The target is a bacterial YdhG-like domain-containing protein.

Target sequence: MTALKTRPNACPVQHYLAGITDNTRRLDGEALVTLFARVTGYRPVMWGDSIVGFGQYHYRNSAGEFSWLMTGFSVRSRNLTLYVMQGFEGLETELARLGKLRHAKSCLYLPRLASVDVQMLEGFLEVVVADMRRRYPCSEVDLSSLVDDAD

Starting minibinder sequence: SNEVLKGLSDEELQKLFEKLAEWLKEQVREEYGEEVAEKFDPEEVVKVMREAYEVLGSDLYDWAQDLFASQTPKYNLYEVSVEDILSFAESQ

The predicted pose of the binder on its target:
């Protein structure tokens, strides 16, 4: 299987982080792993080659039953992307407490982690995760079920 | 390769995003059938592409990864890869 499809996999998250040569971006990624793990209670799992995911949620549609990333982040060339999979409707007040940040439908964009108060970010993520758990069955991705070629 | 968006005018970007959104809909139709594909809204996907472009710039790799993370559950993009997007965009 190619690593280009965005699926959970056995690539160690520390391998992804070690590949980030910029010290500030790498340290931001390390801090986000700690923060998301604390908020979710889940261990980090790579999705594709650049998404650090925490948990999965289950849903149904006309094509069948699926699971997808509950929340997580990516360290991008120009920003950090935080995944708010339910979107931002109903989260306007919590989002405003972080400052004036850009977002798309399910992506919150930070220039750097230092762009926000980390305690306020933690509070925001707690609301995001609690809301996801109310909407969907959520669980930790089972690492033991993933193919691990690097014994 | 991942800089296909670099140097395009706003009109050229919009047209490319429209073509890409229609191509994605066709991939979903081929994999999951017409009923699933009819729920795919190309105009909404183009709006998401424009929003991501404003932050990520011309880095198509980063852009495509964020697109897949955010849009896959809504539009069943499970079998479309970043490589597929790069190949299609370069062919336009």
């Amino acid at each position: 299987m190619t690593a280009l499809k965005t699926r959970p996999n056995a690539c160690p998250v520390q391998h992804y982080l070690a590949g980030i040569t910029d010290n500030t971006r790498r340290l931001d990624g390390e801090a986000l792993v700690t923060l998301f793990a604390r908020v979710t209670g889940y261990r980090p799992v790579m999705w594709g080659d650049s998404i650090v995911g925490f948990g999965q949620y289950h849903y149904r549609n006309s094509a069948g039953e699926f699971s997808w990333l509950m929340t997580g982040f990516s360290v991008r060339s120009r920003n950090l992307t935080l995944y708010v999979m339910q979107g931002f409707e109903g989260l306007e007040t919590e989002l405003a407490r972080l400052g004036k940040l850009r977002h798309a439908k399910s992506c919150l964009y930070l220039p750097r982690l230092a762009s926000v108060d980390v305690q306020m970010l933690e509070g925001f993520l707690e609301v995001v995760v609690a809301d996801m758990r109310r909407r969907y069955p959520c669980s930790e991705v089972d690492l033991s079920s993933l193919v691990d070629d690097a014994d | 390769s991942n800089e296909v968006l670099k140097g395009l005018s706003d009109e050229e970007l919009q047209k490319l995003f429209e073509k890409l959104a229609e191509w994605l809909k066709e991939q979903v139709r081929e994999e999951y059938g017409e009923e699933v594909a009819e729920k795919f809204d190309p105009e909404e996907v183009v709006k998401v592409m424009r929003e991501a472009y404003e932050v990520l710039g011309s880095d198509l790799y980063d852009w495509a990864q964020d697109l897949f993370a955010s849009q896959t559950p809504k539009y069943n993009l499970y079998e479309v890869s970043v490589e597929d997007i790069l190949s299609f965009a370069e062919s336009q």

All structures and effects on binding are computed estimates, and none has been tested experimentally.

## Mutant 1: D59A+D66E

D59A+D66E is predicted to render the binder far less potent at binding the target. In the starting design, binder D66 on helix 4 forms a salt bridge with target R76 and hydrogen bonds with target T81 and Y83, while binder loop residue D59 only grazes target S77. The mutant cannot be placed reliably on the target, and neither swap can be blamed alone. The start remains the running best.

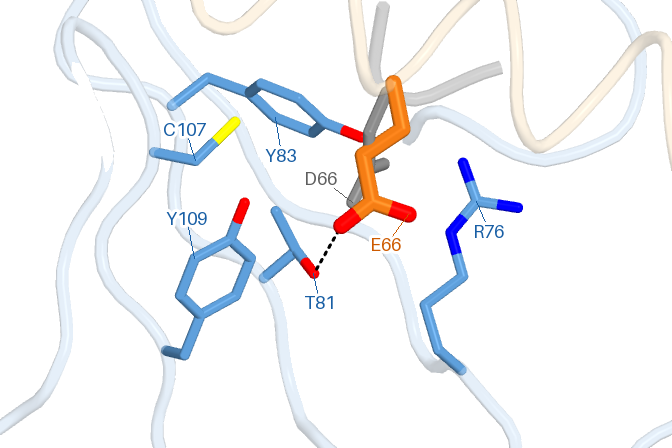
D66E beside target R76, T81 and Y83, with the old side chain gray, the new one orange and target residues blue. The close-ups each come from a single predicted structure, whose polar contacts are dashed; a bond that most other predictions lack is treated as absent in the text.

## Mutant 2: Q65W

Q65W is expected to leave the binder far less potent than the running best. Binder Q65, on helix 4, hydrogen-bonds to target D49, and with tryptophan there no dependable binding mode emerges. The bulky ring probably fits this polar spot poorly.

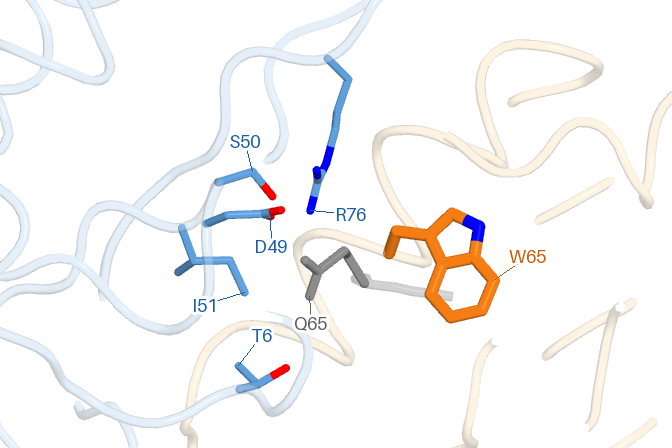
Q65W, laid onto the earlier design's pose, near target D49, S50 and I51.

## Mutant 3: D66G

D66G is predicted to be affinity-lowering. Glycine gives up the salt bridge to target R76 and the hydrogen bonds to target T81 and Y83, and new packing of binder Y61 on target D49 does not compensate. The lost bonds are a likely cause, and glycine may also loosen helix 4.

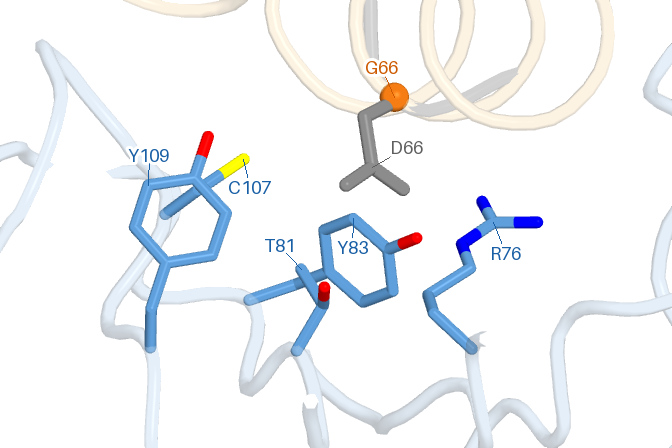
D66G facing target R76, T81, Y83 and C107.

## Mutant 4: S70T

Modeled binding after S70T is better than that of the running best. Binder S70, on helix 4, only brushes target M85, S106 and C107, whereas threonine packs against target Y83 and S106. Its extra methyl group plausibly fills a small gap. Hydrogen bonds also appear from binder D59 to target S77 and from the binder P73 backbone to target N61. S70T is carried forward.

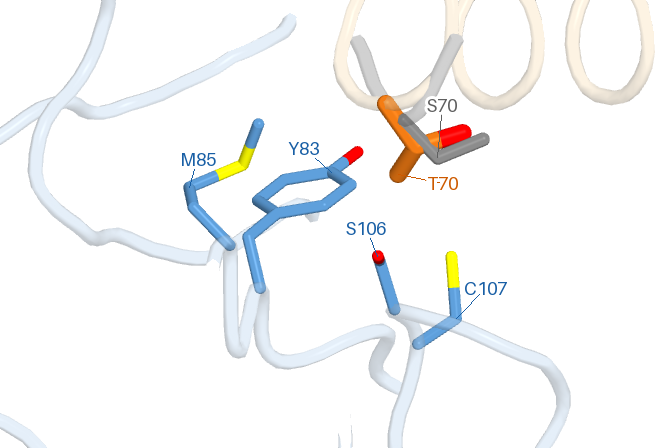
S70T among target Y83, M85, S106 and C107.

## Mutant 5: E83D

Following E83D, the complex shows essentially unchanged predicted binding. Binder E83, on helix 5, has no lasting contact with the target, and the shorter aspartate rests against target A3. The charge is the same and the new contact apparently adds little, so the swap is not kept.

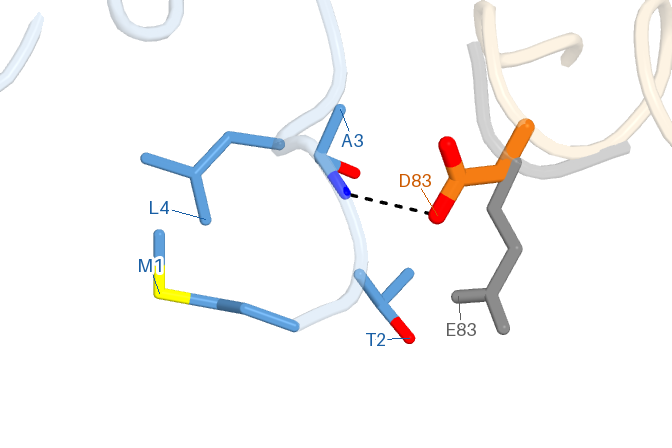
E83D near target A3 and L4.

## Mutant 6: Q65D+Y78K

Given Q65D+Y78K, computed binding drops. Binder position 65 trades hydrogen bonds to target D49 and S50 for a salt bridge with target R76, plus a hydrogen bond and packing with target Y83. Binder loop residue Y78 hydrogen-bonds to target Y59 and lies against target F66 and W68. Lysine keeps the W68 contact and gains a backbone hydrogen bond with target T6, but puts a positive charge near target R7.

The binder also shifts, and its V55 leaves target R102 and Y109. Lost aromatic packing and charge repulsion may contribute, though the swaps are not tested separately. Neither is kept.

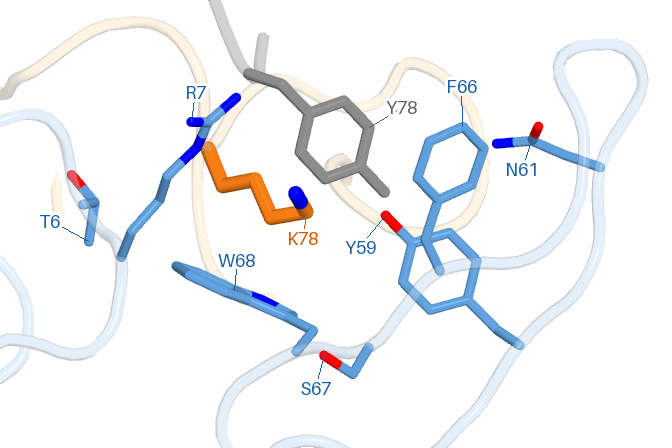
Y78K with target R7, Y59, F66 and W68.

## Mutant 7: D66W+P73Y

D66W+P73Y is predicted to make the binder much less potent. Tryptophan removes the carboxylate that engages target R76, T81 and Y83. Tyrosine replaces binder P73, which sits on helix 4 against target Y59 and W68. The mutant has no reliable placement, so crowding by one or both large rings is only an inference.

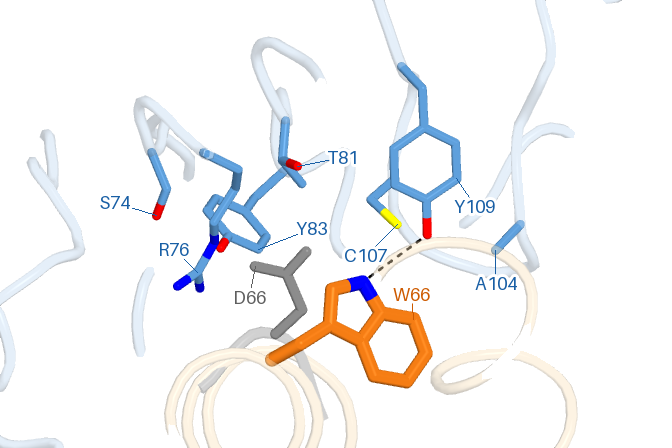
D66W amid target R76, T81, Y83 and Y109.

## Mutant 8: L56F+D66E

L56F+D66E is expected to leave the binder about as potent as the running best. On binder helix 3, phenylalanine leans on target R76 as leucine does. Binder E66 loses the aspartate's bonds but packs against target C107 and Y109 and hydrogen-bonds to the latter. Binder Q65 also gains a hydrogen bond to target T6.

Glutamate is thus tolerated in this setting, perhaps because it finds other partners. Mutant 1 differs in both its companion swap and its background, so the contrast does not single out D59A. The pair is not kept.

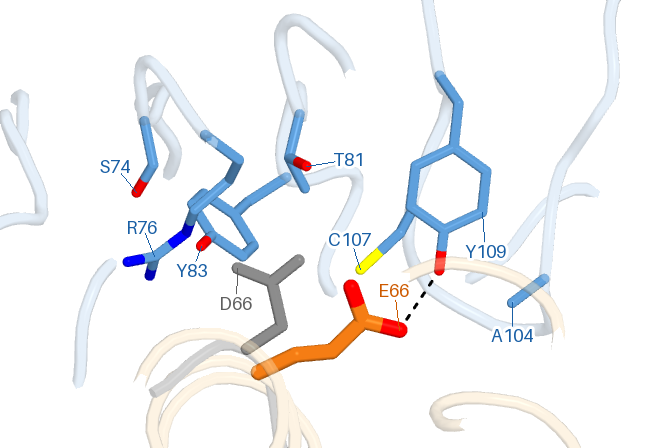
D66E with target R76, Y83, C107 and Y109.

## Mutant 9: K39S+E79I

K39S+E79I is modeled as strongly affinity-lowering. Binder loop residue E79 forms salt bridges with target K5 and R7, while isoleucine offers only packing on target L4. On binder helix 2, serine nearly loses the contact that K39 makes with target S62. The binder shifts, and its Y61 no longer hydrogen-bonds to target D49. Losing the charge pairing is a plausible cause, but K39S may share the blame.

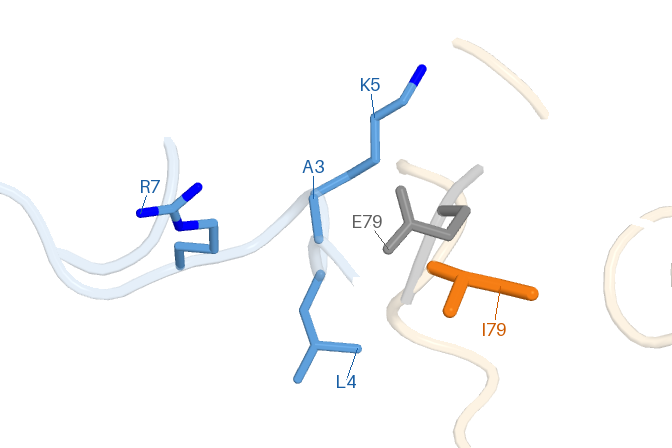
E79I beside target L4, K5 and R7.

## Mutant 10: D62E

Predicted binding after D62E surpasses that of the running best. On binder helix 4, both acids pack against target R76 and hydrogen-bond to the backbone and side chain of target S77. Glutamate loses the salt bridge to R76 but adds packing on S77.

Elsewhere, binder L56 meets target Y109 and binder Q65 hydrogen-bonds to target R76, while binder D59 releases target S77. The longer side chain may let this region settle more snugly. D62E joins S70T in the running best.

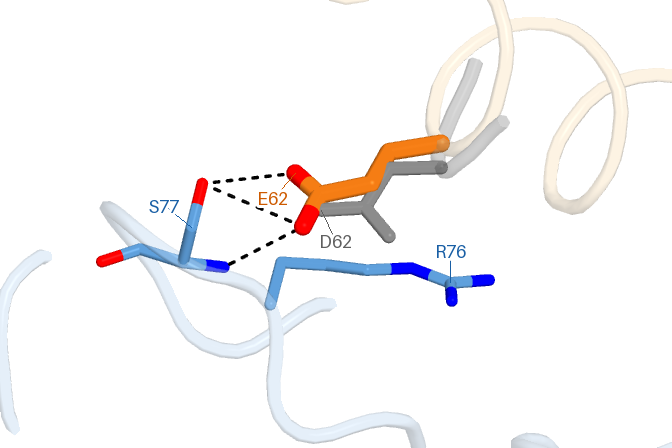
D62E next to target R76 and S77.

## Mutant 11: Y32S

Following Y32S, the complex shows impaired binding in the prediction. Binder Y32 reaches from helix 1 to target A63, whereas serine makes no sustained contact. Other packing disappears too, including binder K39 on target S62. A large side chain seems to help hold the binder against this target loop.

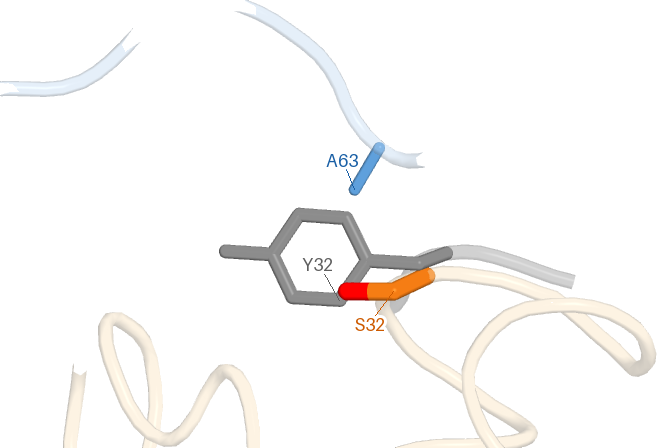
Y32S opposite target A63.

## Mutant 12: A52I+Q71L

With A52I+Q71L, computed binding rises. Direct contacts do not explain it: binder position 52, on helix 3, only skims target A104 and Y109 before and after, and position 71, on helix 4, loses its faint touch on target K105 and S106.

Elsewhere, binder E44 gains a salt bridge with target K105, binder V48 packs against that lysine, and binder Y61 meets target L4, while binder T70 and N76 lose some contacts. The more hydrophobic side chains may adjust how the binder's helices sit together. Neither earns the credit alone, and both are carried forward.

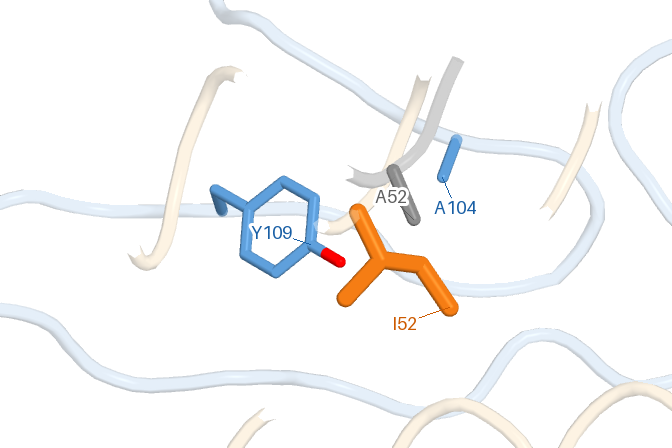
A52I near target A104 and Y109.

## Mutant 13: P73L

P73L is predicted to render the binder less potent. Leucine keeps proline's packing on target Y57 and W68 and adds target Y59, but the backbone hydrogen bond to target N61 is lost. Binder V36 and K39 also come away from target S62. Proline's backbone geometry may matter more here than extra hydrophobic surface.

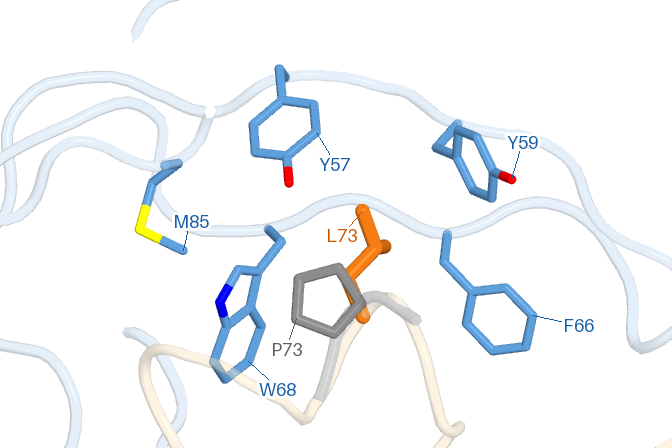
P73L among target Y57, Y59 and W68.

## Mutant 14: D66P+V80I

D66P+V80I is expected to make the binder far less potent than the running best. Proline merely rests against target R76, without the aspartate's salt bridge or hydrogen bonds, and binder E62 stops packing on target R76 and S77. Binder loop position 80 hardly reaches the target with either side chain. Lost polar bonds and a distorted helix 4 are the likelier causes, although V80I cannot be excluded.

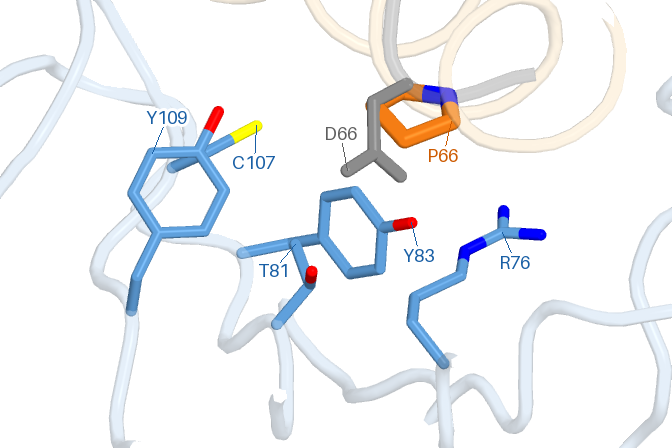
D66P facing target R76, T81 and Y83.

## Mutant 15: Y32F

Y32F is modeled as affinity-preserving. Phenylalanine lies against target A63 as tyrosine does, with a few contacts changing elsewhere. Together with Y32S, this suggests that the ring matters and the hydroxyl is dispensable. The running best keeps tyrosine.

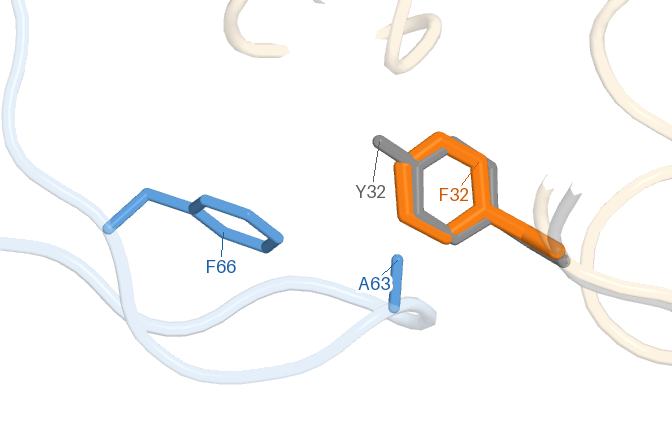
Y32F beside target A63 and F66.

## Mutant 16: L56Q

Predicted binding after L56Q is on par with that of the running best. Binder L56 now only grazes target R76 and N79, while glutamine packs against the first and hydrogen-bonds to the second. The cost of taking an amide out of water may cancel that gain. The swap is not kept.

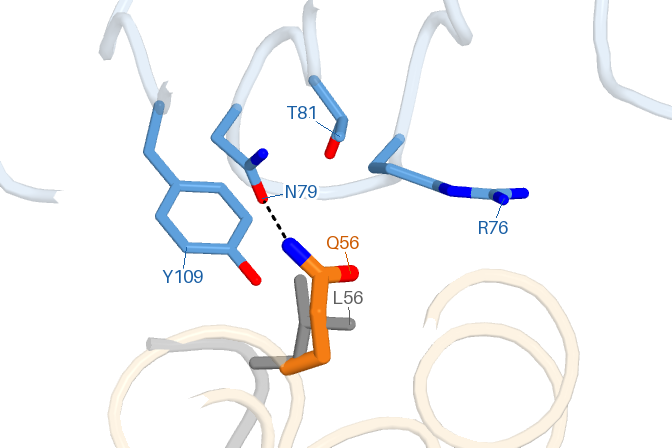
L56Q near target R76, N79, T81 and Y109.

## The overall best design

The best design is mutant 12, which carries A52I+D62E+S70T+Q71L. It is predicted to bind far better than the start, and its interface is modeled with confidence.

Final sequence: SNEVLKGLSDEELQKLFEKLAEWLKEQVREEYGEEVAEKFDPEEVVKVMREIYEVLGSDLYEWAQDLFATLTPKYNLYEVSVEDILSFAESQ

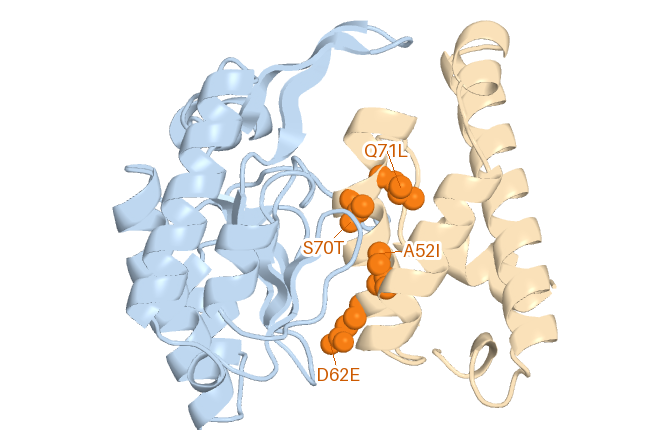
The whole final complex, with the target pale blue, the binder pale orange and the side chains that differ from the start as orange spheres.

## What this target wants

The predictions favor an interface centered on binder helix 4. Aspartate at 66 engages target R76, T81 and Y83, glutamate at 62 lies along target R76 and S77, and threonine at 70 fits against target S106. Glutamine at 65 and proline at 73 are worth keeping, and binder I52 and L71 are favored as a pair.

Around that center, the predictions favor an aromatic ring at binder 32 against target A63. Paired swaps suggest, less directly, keeping binder Y78 on target F66 and W68, and an acid at binder 79 beside target K5 and R7. Binder positions 56 and 83 accept the swaps tried without benefit.

The predictions disfavor tryptophan at binder 65, glycine at 66, serine at 32 and leucine at 73. Mutants containing tryptophan or proline at 66 also fare very poorly, and glutamate there is tolerated in only one of two settings.